Biochemist: Which surface does the minibinder cover on this dUTP diphosphatase from Succinivibrionaceae?

Target: MKVKPLVKDFISPEYKTESAGGMDIYFQEDVTLVAGKDNVVNLGFAAEVPAGHVALLLPRSGAGIKGIGLRNTVGVIDSDYRGEWIAHIVIDEQGDNFAGREIVFKRGERAIQSLIVPVAVETIEIVDELSETARGAGGFGSTK

Starting binder: GEAEVEEYAQRFAAGDDPPFNPKMGRILKAPKATLERNLRELEELHERVKNDPDMSPDLLMVLRTIIRATRIKLASM

Structural biologist: It covers largely hydrophobic strands and the loops beside them, several of which carry charged residues. All structures and binding outcomes here are computed predictions, not measurements.

Biochemist: The binder's Glu41, in helix 3, hydrogen-bonds to target His53 and rests against it and Pro118. What does Glu41Met do?

Structural biologist: It is predicted to impair binding. Methionine keeps the Pro118 contact but loses His53, which suggests that a polar side chain suits this spot. The starting design remains the running best.

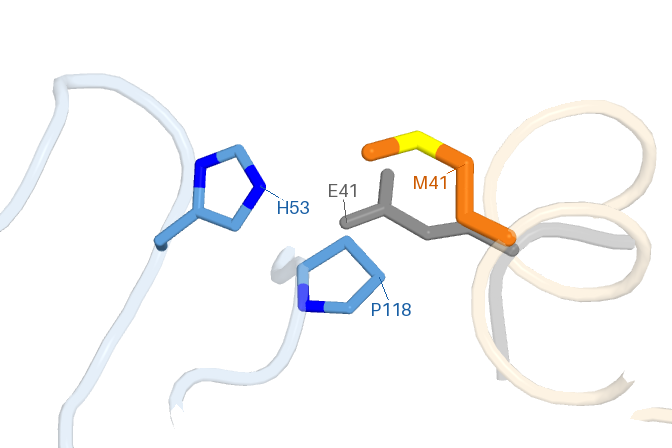
Glu41Met, with the old side chain in gray, the new one in orange and target His53 and Pro118 in blue. Throughout, dashed lines are the polar contacts of just the one model drawn; the text follows the consensus of the predictions, so the two can differ.

Biochemist: And Asp54Asn? This binder loop residue forms salt bridges with target Arg60 and Arg110, close to the target's Asp24.

Structural biologist: Predicted binding is about the same, so the mutation is set aside. Asparagine hydrogen-bonds to all three and touches target Lys16. Relief from the repulsion with Asp24 may offset the lost salt bridges.

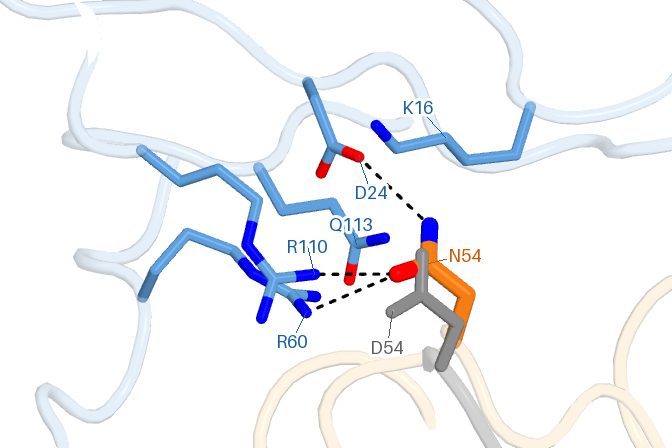
Asp54Asn among target Lys16, Asp24, Arg60, Arg110 and Gln113.

Biochemist: In helix 4, binder Leu63 lies against target Leu115. What about Leu63Lys?

Structural biologist: That variant is predicted to bind far worse. It cannot be placed reliably on the target, so its contacts are unknown. Putting a charge against a hydrophobic strand is probably costly.

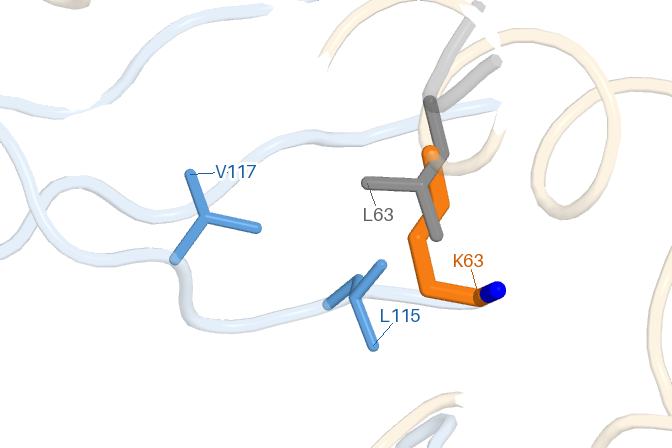
Leu63Lys with target Leu115 and Val117.

Biochemist: Binder Asn38 touches target Pro118 and hydrogen-bonds to the Val119 backbone. How does Asn38Val fare?

Structural biologist: Predicted binding hardly moves, and the starting design stays. Valine meets target Pro118, Val119 and Ala120, perhaps making up for its missing hydrogen bond and for contacts lost elsewhere with target His53 and Val117.

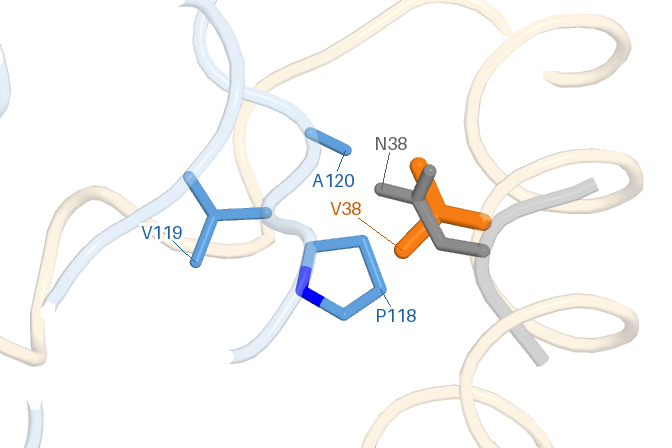
Asn38Val beside target Pro118, Val119 and Ala120.

Biochemist: Binder Leu59 nestles among target Leu58, Gln113, Ser114 and Leu115. What happens with Leu59Phe?

Structural biologist: It is predicted to bind much more weakly. The ring also reaches target Leu56 and Leu57, but binder Ile27 and Leu63 lose target Val119 and Leu115, respectively. The extra bulk may keep the binder from seating properly.

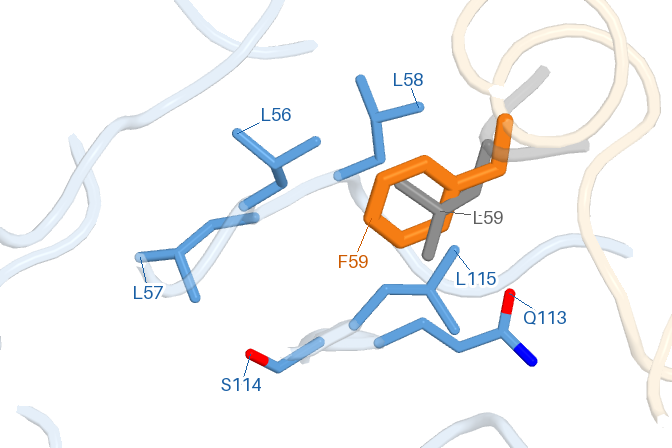
Leu59Phe with target Leu56 to Leu58 and Gln113 to Leu115.

Biochemist: Suppose Asn38Val and Asp54Asn come together with Met55Leu, in the binder loop where methionine touches target Gln113 and Leu115?

Structural biologist: The combination is predicted to bind better and becomes the running best. Val38 lies on target Val119 and Ala120, Asn54 repeats its hydrogen bonds, and Leu55 only grazes the surface. Binder Arg48 and Asp52 gain hydrogen bonds to the target's Ser19 backbone and Thr17, respectively. The first two mutations were neutral alone, but Met55Leu is not isolated, so the credit belongs to the set.

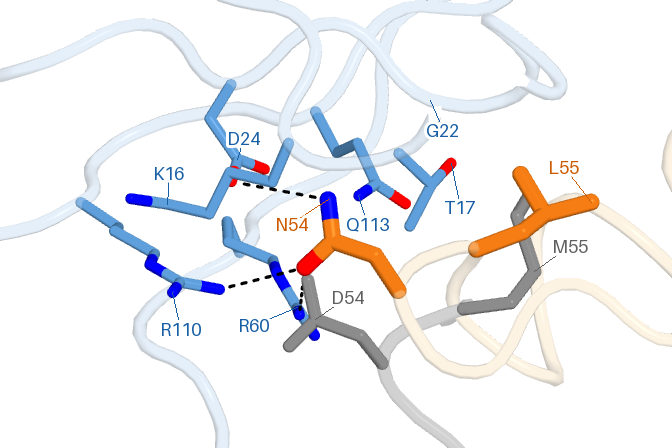
Asp54Asn and Met55Leu with nearby target residues, including Asp24, Arg60, Arg110 and Gln113.

Biochemist: On that background, what about Met24Leu in binder helix 2? The methionine contacts target Leu56 and Val76.

Structural biologist: This is predicted to improve binding, and it is carried forward. Leu24 keeps only Val76, while binder Leu59 picks up target Leu56. A shorter, less flexible side chain may let the hydrophobic residues settle together.

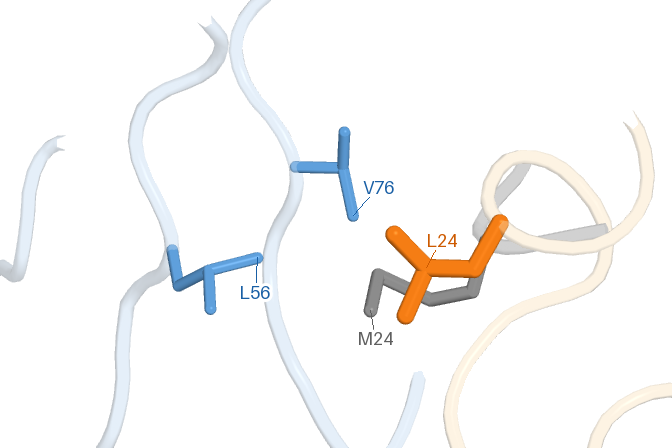
Met24Leu beside target Leu56 and Val76.

Biochemist: Binder Val49 sits against target Gly21. Does Val49Ile change anything?

Structural biologist: It is predicted to bind about as well, and valine stays. Isoleucine additionally reaches target Leu115, but that contact seems to add little.

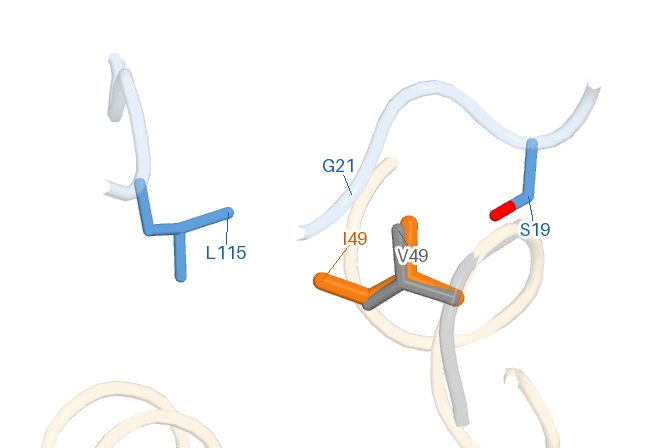
Val49Ile with target Ser19, Gly21 and Leu115.

Biochemist: And Leu42Trp, where the binder's helix 3 leucine leans on target Pro118?

Structural biologist: The mutation is predicted to impair binding severely. Tryptophan still touches Pro118 and hydrogen-bonds to its backbone, but binder Val38 loses target Val119. The large ring probably disturbs how the helix lies.

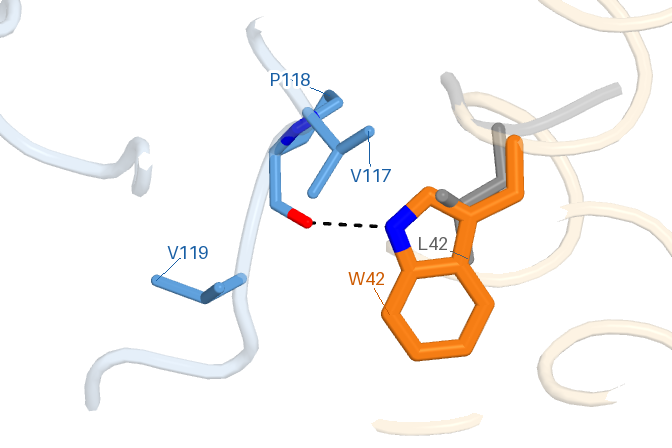
Leu42Trp near target Val117, Pro118 and Val119.

Biochemist: Binder Thr70, in helix 4, has no lasting contact with the target. What does Thr70His do?

Structural biologist: This variant is predicted to bind more tightly and becomes the running best. Histidine makes no consistent contact either, so the interface contacts do not explain the gain.

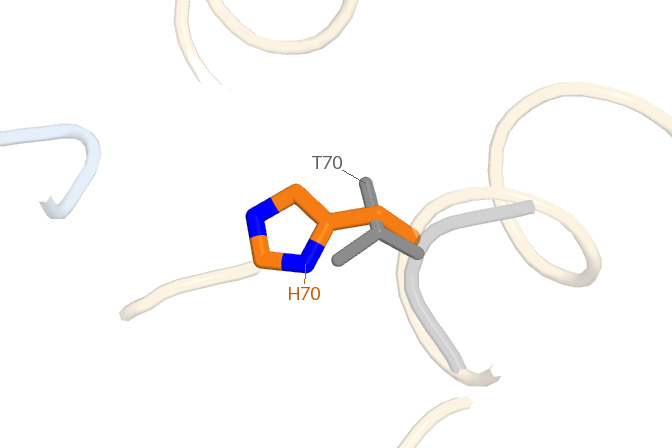
Thr70His, with no target residue near enough to be shown.

Biochemist: The binder's loop residue Asn21 hydrogen-bonds to the backbone of target Val74 and touches Val76. How about Asn21Tyr?

Structural biologist: It is predicted to bind worse. Tyrosine rests on Val74 without the hydrogen bond, and binder Phe20 and Lys23 lose their contacts with Val74 and Val76. Asparagine may pin this stretch to the target.

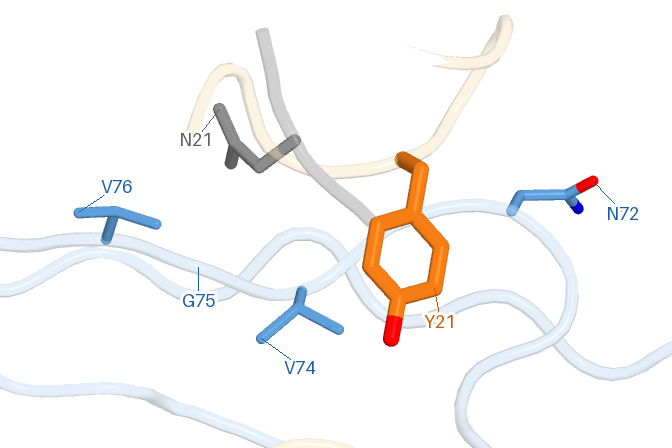
Asn21Tyr with target Asn72, Val74, Gly75 and Val76.

Biochemist: Binder Asp58 just brushes target Leu58. What comes of Asp58Ser?

Structural biologist: Predicted binding is essentially unchanged, and the mutation is not kept. Serine makes equally faint contact, so this position probably contributes little.

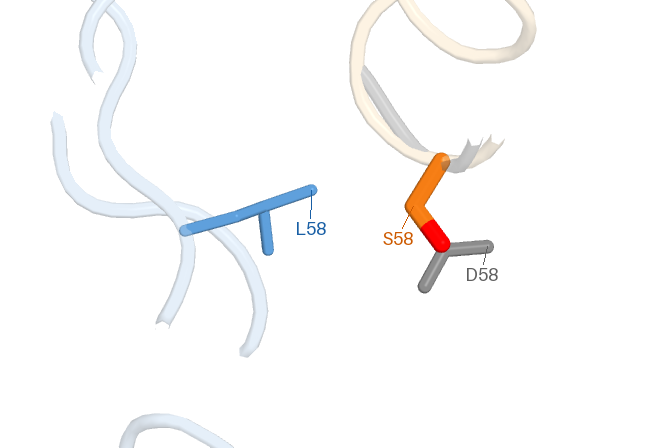
Binder Asp58Ser beside target Leu58.

Biochemist: What about Lys23Arg, Leu45Met and Asp52Ile together? Binder Lys23 touches target Val76, Leu45 touches target Val117, and Asp52 hydrogen-bonds to target Thr17 and Ser19.

Structural biologist: Together they are predicted to impair binding. Arg23 adds a salt bridge to target Asp78, and Met45 spreads onto target Leu115 and Pro118. However, Ile52 loses the aspartate's hydrogen bonds, and binder Arg48 lets go of Ser19. Those polar losses may outweigh the gains, though no one mutation can be blamed.

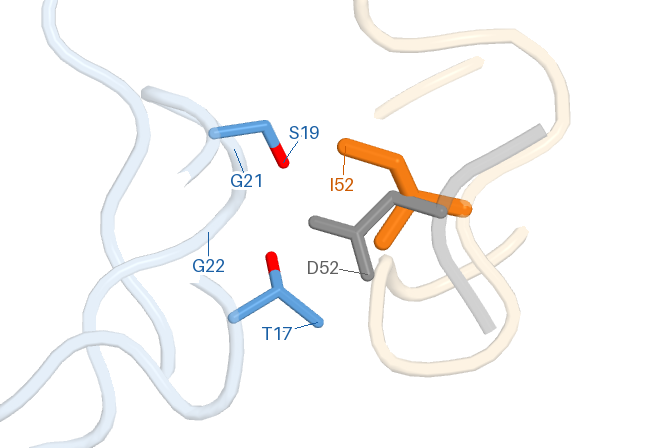
Asp52Ile with target Thr17, Ser19, Gly21 and Gly22.

Biochemist: Binder Ser56 hydrogen-bonds through its backbone to target Gln113. And Ser56Thr?

Structural biologist: It makes no real difference to predicted binding, so serine stays. Threonine adds a hydrogen bond to Gln113 and touches target Arg60, while binder Asn54 loses its backbone bond to Arg60 and its bond to target Arg110. The changes plausibly cancel.

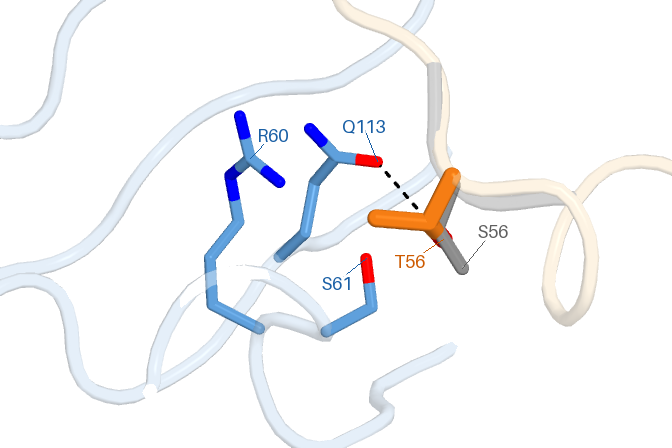
Ser56Thr near target Arg60, Ser61 and Gln113.

Biochemist: Back at binder Val49, against target Gly21, what does Val49Ser do?

Structural biologist: The variant is predicted to bind much like the running best, which stands. Serine scarcely reaches Gly21, and contacts from binder Arg48 to target Ser19 and binder Leu59 to target Leu56 disappear. Position 49 appears tolerant, and those contacts may be dispensable.

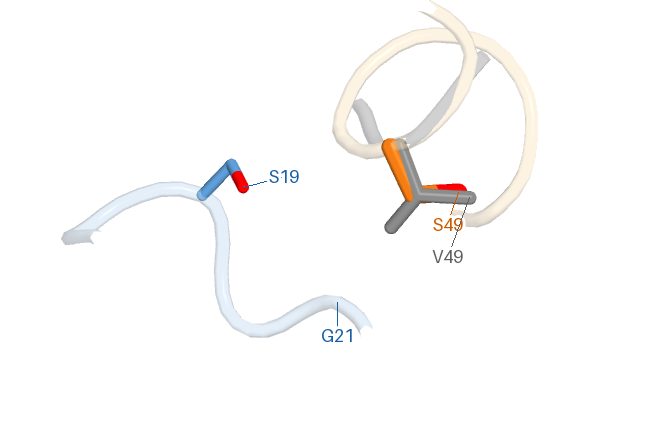
Val49Ser beside target Ser19 and Gly21.

Biochemist: How does Asn21Ile fare, replacing the binder asparagine that bonds to the target's Val74 backbone?

Structural biologist: It is predicted to bind more weakly. Isoleucine finds no stable contact, and although binder Pro22 now meets target Thr73, binder Phe20 and Lys23 again lose their packing. As with tyrosine, the missing hydrogen bond is a likely cause.

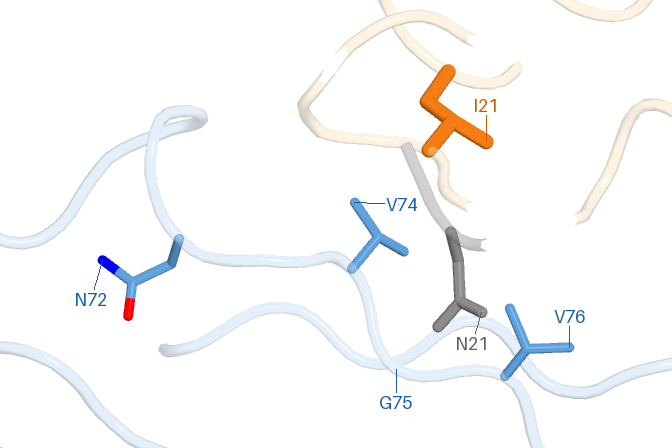
Asn21Ile with target Asn72, Val74, Gly75 and Val76.

Biochemist: And Lys23Arg alone, where the binder's lysine lies on target Val76?

Structural biologist: Predicted binding stays level, and lysine is retained. Arginine keeps Val76 and pairs with target Asp78, but binder Arg26 loses its own bridge to Asp78, so one apparently replaces the other. This hints that the earlier triple variant's setback involves Leu45Met or Asp52Ile.

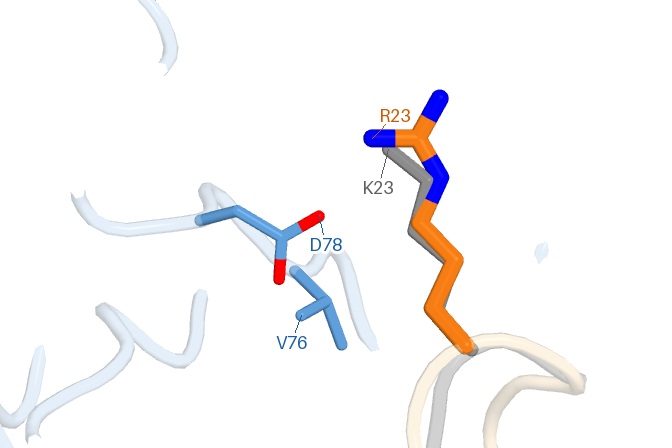
Lys23Arg beside target Val76 and Asp78.

Biochemist: Take Leu24Gly, Val38Arg and Leu59Met together. Binder Leu24 touches target Val76, Val38 touches target Val119 and Ala120, and Leu59 sits among target Leu56, Leu58 and Gln113 to Leu115.

Structural biologist: That variant is predicted to bind far worse. Gly24 loses Val76, Arg38 loses Ala120, and Met59 loses Gln113. Binder Asn21 also comes away, and Arg26 loses its salt bridge. Glycine may loosen helix 2, but the three effects cannot be separated.

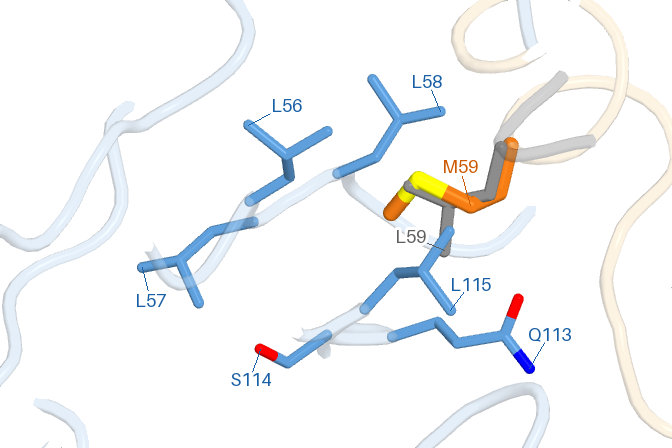
Leu59Met with target Leu56 to Leu58 and Gln113 to Leu115.

Biochemist: What of Phe20Leu, Pro31His and Leu59Val? Binder Phe20 rests on target Val74, Pro31 skims target Glu122, and Leu59 occupies that same site on the strands.

Structural biologist: They are predicted to impair binding greatly. Leu20 and His31 make only glancing contact, and Val59 no longer reaches target Leu56 or Ser114. Binder Val62 gains target Leu58 and Val74, while binder Asn54 loses a hydrogen bond to target Arg60. Smaller side chains at 20 and 59 may underfill the interface, though neither is isolated.

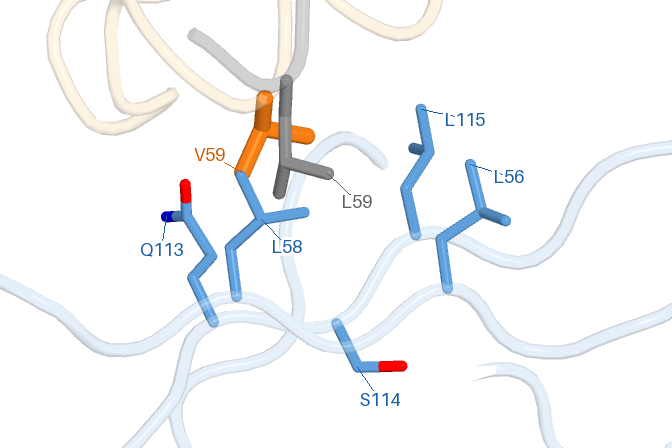
Leu59Val among target Leu56, Leu58, Gln113, Ser114 and Leu115.

Biochemist: Which design is best overall?

Structural biologist: The one carrying Met24Leu, Asn38Val, Asp54Asn, Met55Leu and Thr70His. It is predicted to bind far better than the start, with a confidently modelled interface.

Its sequence: GEAEVEEYAQRFAAGDDPPFNPKLGRILKAPKATLERVLRELEELHERVKNDPNLSPDLLMVLRTIIRAHRIKLASM

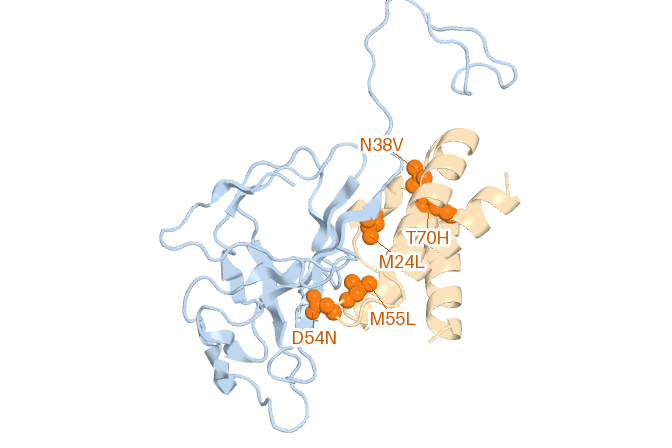
The final complex, with the target in pale blue, the binder in pale orange and side chains that differ from the start as orange spheres.

Biochemist: So what does this target want from a binder?

Structural biologist: The predictions favor medium-sized hydrophobic side chains along the target's strands: binder Leu59 and Leu63 around target Leu115, Leu42 on target Pro118, and Leu24 on target Val76. Around these they favor polar partners, with binder Asn21 bonding to the target's Val74 backbone and, less certainly, Asp52 to target Thr17 and Ser19. Binder Val38, Asn54 and Leu55 are favored as a set, with the neutral asparagine linking the target's Asp24, Arg60 and Arg110. The binder's His70 is favored for no evident reason, and its positions 23, 49, 56 and 58 tolerate the single mutations tried.

They disfavor large rings at binder positions 42 and 59, lysine at 63, and hydrophobic or aromatic replacements at 21. Added contacts are no guarantee of better predicted binding, especially when neighboring residues lose theirs.